User: The target is a bacterial nucleotidyltransferase: MWRDDAYLLDILIAARRAREFTSDLTWEDFQKSSLHQNAVMRMLEIIGEAARKISQETKNAHPDIPWKDITGMRNRLIHEYFRIDIEKVWDTVRNDIPVLITIIEPLVPPEEET
The starting minibinder is: SLSPREKRRLLEEVRDLQRRVSLRKAPVVARIFVVNGGKNGLQGDTDPEAEAAANPANLPRDLARLEALARELAYYVRLERRILAA

Here is the predicted structure of the unmutated complex.
Amino acid sequence: MWRDDAYLLDILIAARRAREFTSDLTWEDFQKSSLHQNAVMRMLEIIGEAARKISQETKNAHPDIPWKDITGMRNRLIHEYFRIDIEKVWDTVRNDIPVLITIIEPLVPPEEET
Amino acid sequence: SLSPREKRRLLEEVRDLQRRVSLRKAPVVARIFVVNGGKNGLQGDTDPEAEAAANPANLPRDLARLEALARELAYYVRLERRILAA
């Protein structure tokens, strides 16, 4: 219901921030910057946490959205010894996050569009 | 302002349209993520139907189709919100 709208917005904002944080970076820049790596990883964690909180009713209504994969994403991005898999994080942000924005955005349309 | 009966009927119709769009989006999204998969965090478990249908050569077509379906869904979500507010 109304709480799911807030969680959907949280996903969208965090996804957009993850893209923004990397938009002017090369892979080499990202490799050298623990600040960007951690900031992006934090955005991906927020996405997973918000997705976990969305009701099953809403999840059933949107089978196109890979809810299980979104909630499990953090665990797939962490290597042994709790190290971030920075190449996979980079690839997720560059390849998957744009698609995620595309599939979430319709559920959170701007109010003033006529 | 809509009566509660009219509001309920319109919401049922609009939510059905949303569900139909989401069902049409599902195989497209699944194919896109399989093409992206192996390197990324959003591809966890394999969807065998999507793996069989996935083809990197179709990625531009699938992205374009996804964009079209996303626009259609956004229209129905805006309609739902107008009905809820009426």

Model: All structures and effects of sequence changes here are inferred from computational predictions, not measured.

User: Binder R78, in helix 3, rests against target P109. What does R78→W do?

Model: Predicted affinity stays about level, so the starting design remains the incumbent. W78 finds no lasting contact, and binder V77 and R81 lose their contacts with target P109 and the L107 backbone, respectively. These particular contacts seem dispensable.

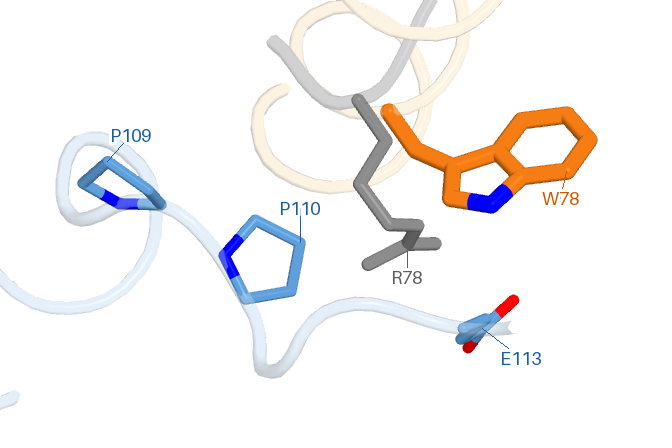
R78→W near target P109, P110 and E113, with the old side chain gray, the new one orange and target residues blue. Only one of the repeated predictions is pictured each time, with dashes for its possible hydrogen bonds; the description keeps to bonds found in a majority of the models.

User: What about A26→F + R78→F? Binder A26, in helix 1, lies against target D64, and R78 against target P109.

Model: The pair is computed to be very unfavorable, and the mutant has no reliable placement. A large ring may crowd the target loop around D64, though neither edit is tested alone.

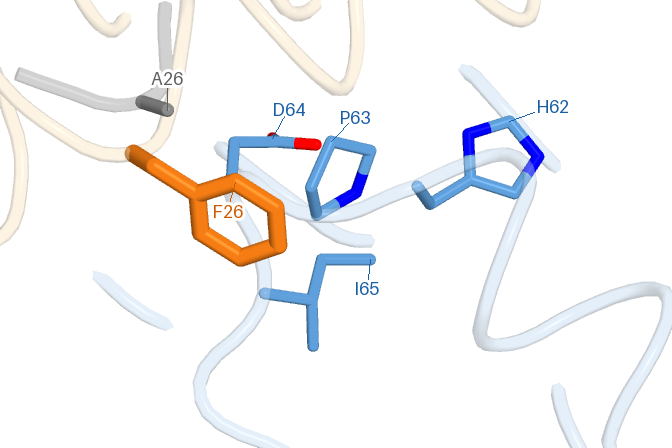
A26→F, overlaid on the incumbent's pose, near target H62, P63, D64 and I65.

User: Binder K25, in helix 1, packs against target D64 and forms a salt bridge with it. How does K25→M fare?

Model: It is predicted to strengthen binding and becomes the incumbent. M25 gives up the salt bridge but still lies against D64 and reaches target I103. Nonpolar packing is probably worth more here than the charge pair.

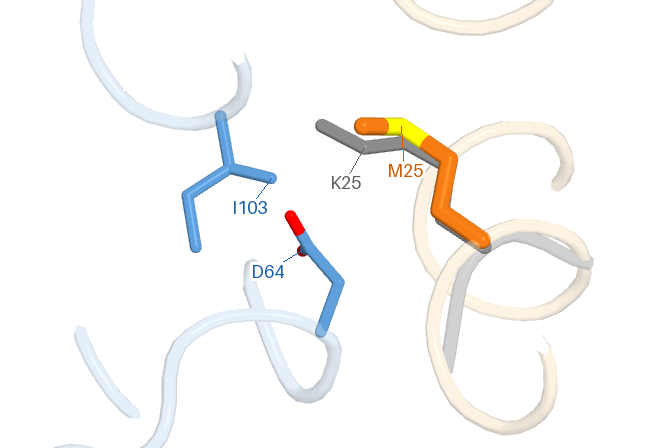
K25→M with target D64 and I103.

User: In helix 3, binder L66 sits on target T102 and I103, while A70 grazes target T102 and P106. What happens with L66→Q + A70→Q?

Model: Predicted affinity decreases sharply, and the binder's position becomes uncertain. Polar amides likely suit this largely nonpolar patch poorly, but their separate effects are unknown.

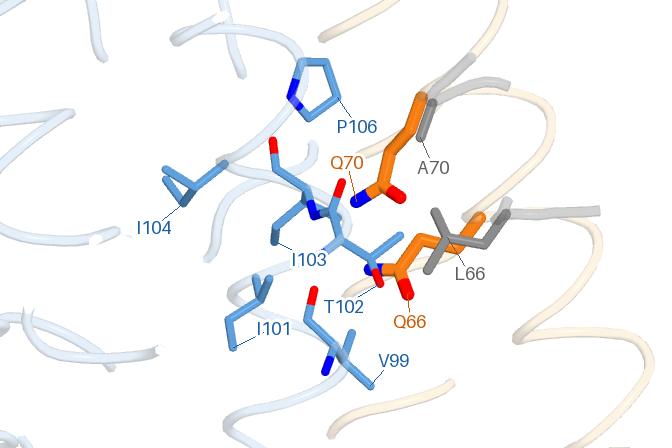
L66→Q + A70→Q, overlaid on the incumbent's pose, near target T102, I103 and P106.

User: The backbone of binder loop residue G44 hydrogen-bonds to target D69. And G44→S?

Model: It is predicted to be harmless, though not carried forward. S44 keeps that bond, adds a side-chain bond to D69 and touches target R76. The new bond may merely replace one to water.

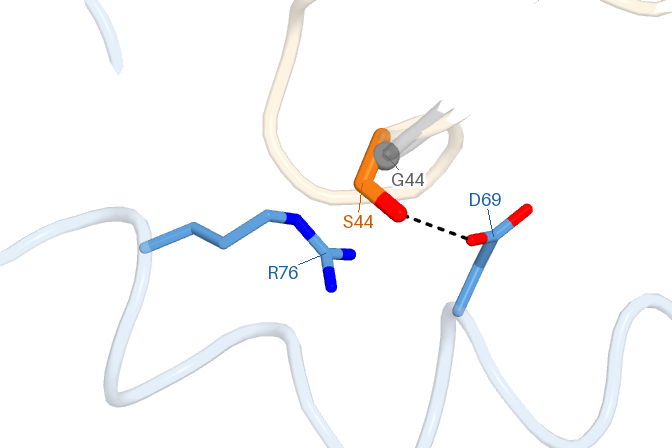
G44→S with target D69 and R76.

User: Next door, binder D45 only brushes target D69. Does D45→E matter?

Model: The computed effect is neutral, and the incumbent stands. E45 is just as marginal, so lengthening the acid apparently offers the target nothing.

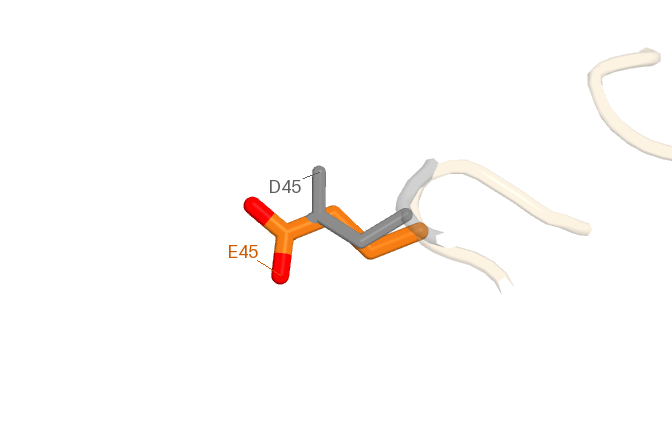
D45→E, with no target residue near enough to draw.

User: Consider S22→R + L42→F. Binder S22, in helix 1, touches target P63 and hydrogen-bonds to D64. Binder L42, in the loop, nestles among target I70, M73, D96 and L100.

Model: Together they are predicted to impair binding. R22 lies against target H62 and D64 without the hydrogen bond, and binder L23 and M25 lose contact with target P63 and D64. F42 keeps the leucine's partners and adds target D69 and T92. Disturbance of helix 1 is a plausible but unisolated cause.

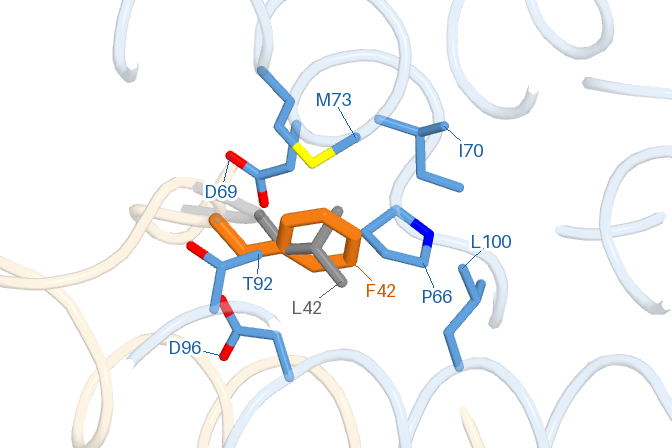
L42→F among target P66, D69, I70, M73, T92, D96 and L100.

User: Binder N36, in helix 1, leans on target N95 and hydrogen-bonds to its backbone. What comes of N36→E?

Model: It is predicted to be very harmful, leaving no dependable binding arrangement. Glutamate cannot donate that hydrogen bond, and its charge is probably repelled by nearby target D96.

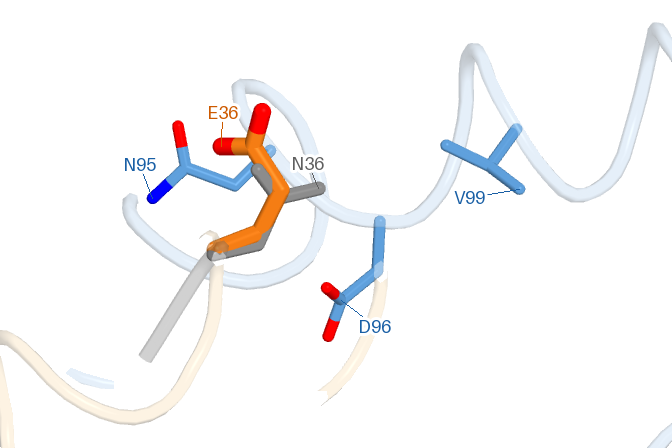
N36→E, overlaid on the incumbent's pose, near target N95, D96 and V99.

User: How about F33→L + L42→F? Binder F33, in helix 1, covers target P66, D96 and V99, and L42 sits by target I70, M73, D96 and L100.

Model: Predicted affinity hardly moves, so the incumbent stays. L33 retains only P66, while F42 spreads to target P66 and D69 and makes a backbone hydrogen bond to D96. The larger residue may make up for the smaller one.

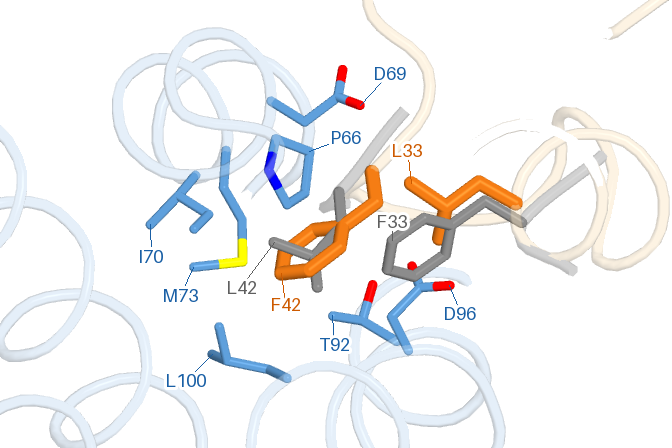
F33→L + L42→F with target P66, D69, I70, M73, D96 and L100.

User: In the loop, binder Q43 skims target D69 and R76, and D45 skims target D69. What does Q43→L + D45→H give?

Model: This mutant is predicted to improve binding and takes over as incumbent. L43 packs against target D69, I70 and D96, with a backbone hydrogen bond to D96, while H45 stays peripheral. Binder L42 moves to target R76 and L77, and binder N40 bonds to target D91 as binder N36 leaves target N95. Burying the new leucine is the likeliest reason, although removing an acid near D69 could contribute.

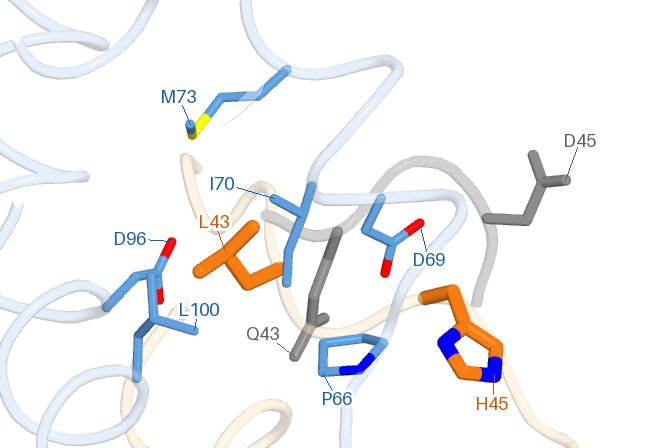
Q43→L + D45→H with target P66, D69, I70, M73, D96 and L100.

User: Binder L66 still rests on target T102 and I103. What about L66→R?

Model: The edit is computed to be strongly unfavorable. The binder shifts, and R66 holds no consistent contact. As with the glutamine pair, this suggests the patch needs a nonpolar partner.

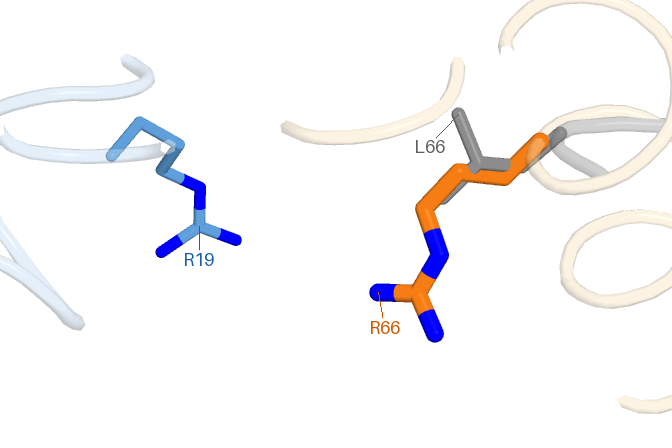
L66→R near target R19, with the incumbent overlaid on the mutant's pose.

User: Binder R81, in helix 3, touches target P109. Does R81→K change anything?

Model: It is predicted to make little difference and is not kept. K81 stays on P109 and adds a salt bridge to target D5, perhaps too exposed to count for much.

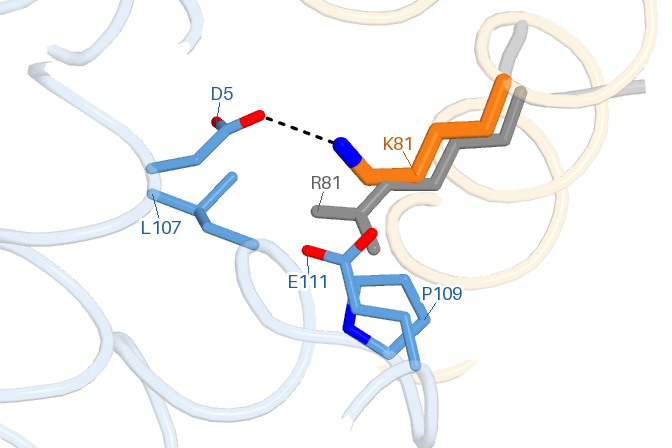
R81→K near target D5, L107, P109 and E111.

User: Binder V29, in helix 1, meets target I103. How does V29→L do?

Model: Predicted affinity decreases steeply. L29 keeps I103 and adds target D64, while binder L23 loses target P63 and binder F33 loses I103. The longer side chain may wedge its neighbors away, but these modest changes don't fully explain so large a drop.

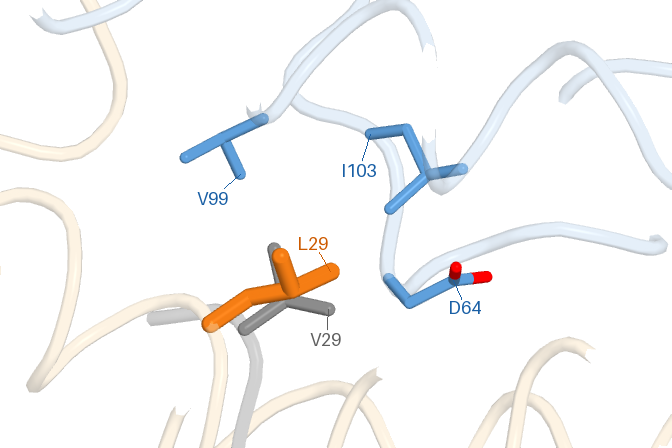
V29→L with target D64, V99 and I103.

User: Take F33→W + L66→V. Binder F33 now spans target P66, D96, V99 and I103, and L66 lies on target T102 and I103.

Model: The combination is predicted to weaken binding. W33 trades D96 for target L100, and V66 scarcely reaches T102 and I103. Valine may be too short, or tryptophan too bulky.

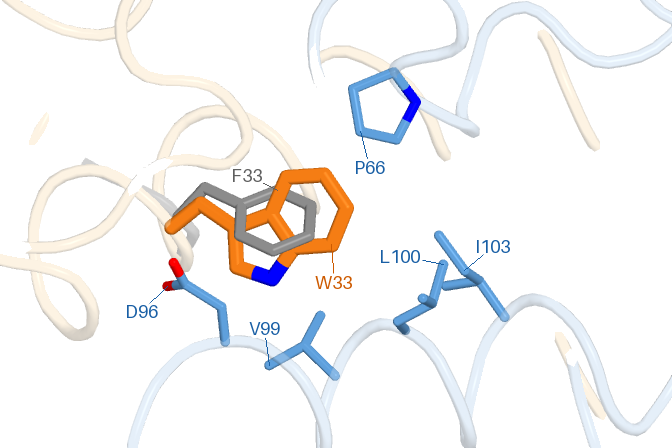
F33→W with target P66, D96, V99, L100 and I103.

User: And A26→R + R82→H? Binder A26 sits against target D64, and R82, in helix 3, just grazes target E112.

Model: They are predicted to be harmless, with no gain to carry forward. R26 lies along target P63 and D64, and H82 has no regular partner. Position 26 thus seems to have room for a long, flexible side chain.

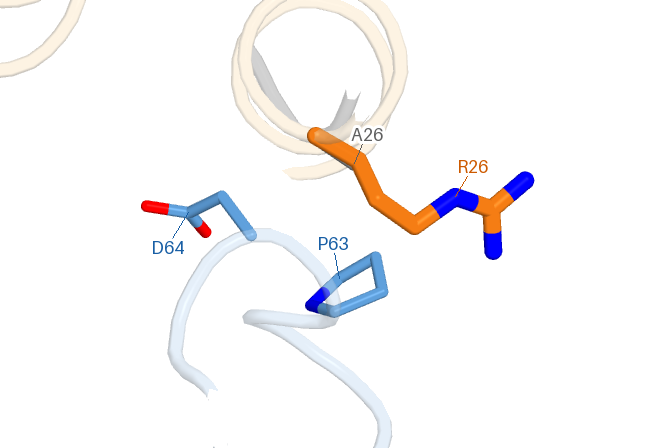
A26→R with target P63 and D64.

User: Binder L42 touches target R76 and L77, with backbone bonds to R76 and D96. Binder L43 packs on target D69, I70 and D96, also bonding to D96. What follows from L42→F + L43→A?

Model: This is computed to be unfavorable. F42 settles among target I70, M73, D96 and L100, while A43 only brushes D69. One ring apparently cannot replace both leucines, though the edits aren't separated.

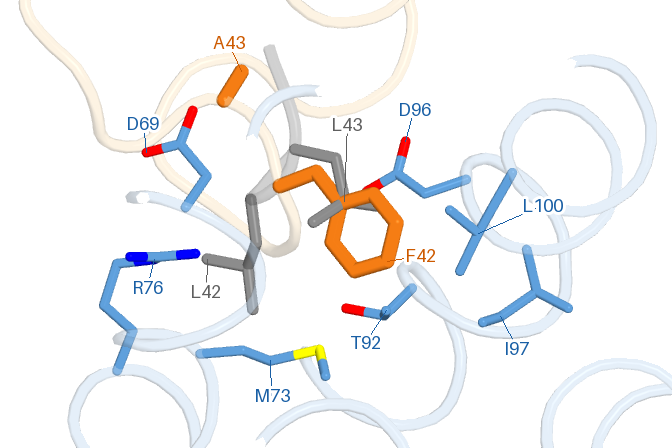
L42→F + L43→A with target D69, M73, R76, D96 and L100.

User: What does F33→H do, where the binder's phenyl ring contacts target P66, D96, V99 and I103?

Model: It is predicted to be harmful. H33 keeps only V99, which binder I32 no longer touches. A smaller, more polar ring probably covers this surface poorly.

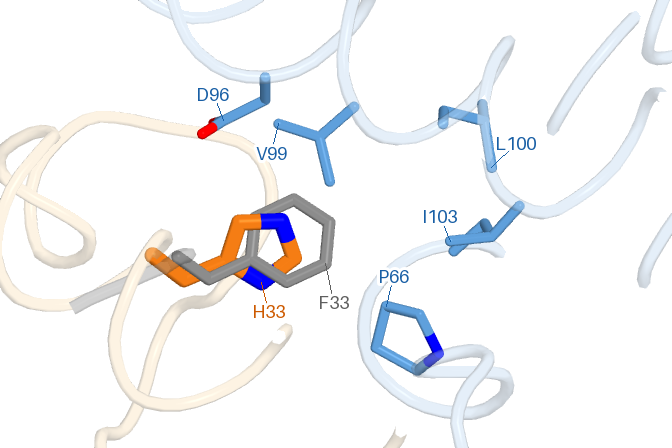
F33→H with target P66, D96, V99, L100 and I103.

User: Which design comes out best, and what does this target want?

Model: The best carries K25→M + Q43→L + D45→H, and its predicted affinity is far above the start's: SLSPREKRRLLEEVRDLQRRVSLRMAPVVARIFVVNGGKNGLLGHTDPEAEAAANPANLPRDLARLEALARELAYYVRLERRILAA

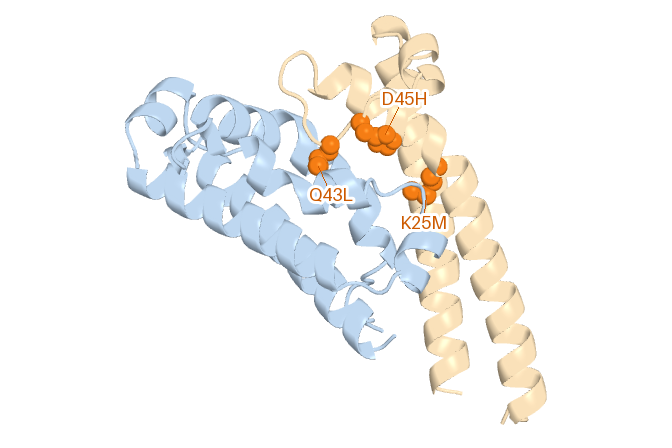
The final complex, with the target pale blue, the binder pale orange and side chains that differ from the start as orange spheres.

The predictions favor well-fitted nonpolar side chains. In binder helix 1, that means methionine at 25 beside target D64, compact valine at 29 on target I103, and phenylalanine at 33 across target P66, V99 and I103. In the loop, they favor leucines at 42 and 43, against target L77 and I70, with backbone bonds to target D96. In helix 3, they favor leucine at 66 on target T102 and I103, while binder L73, A74 and V77, never varied, cover target P106, L107 and P109.

They disfavor polar or charged residues at binder position 66, glutamate at 36, leucine at 29 and histidine at 33. Binder positions 44, 78 and 81 tolerate the single edits tried, but an added hydrogen bond or salt bridge at these edges brings no predicted gain.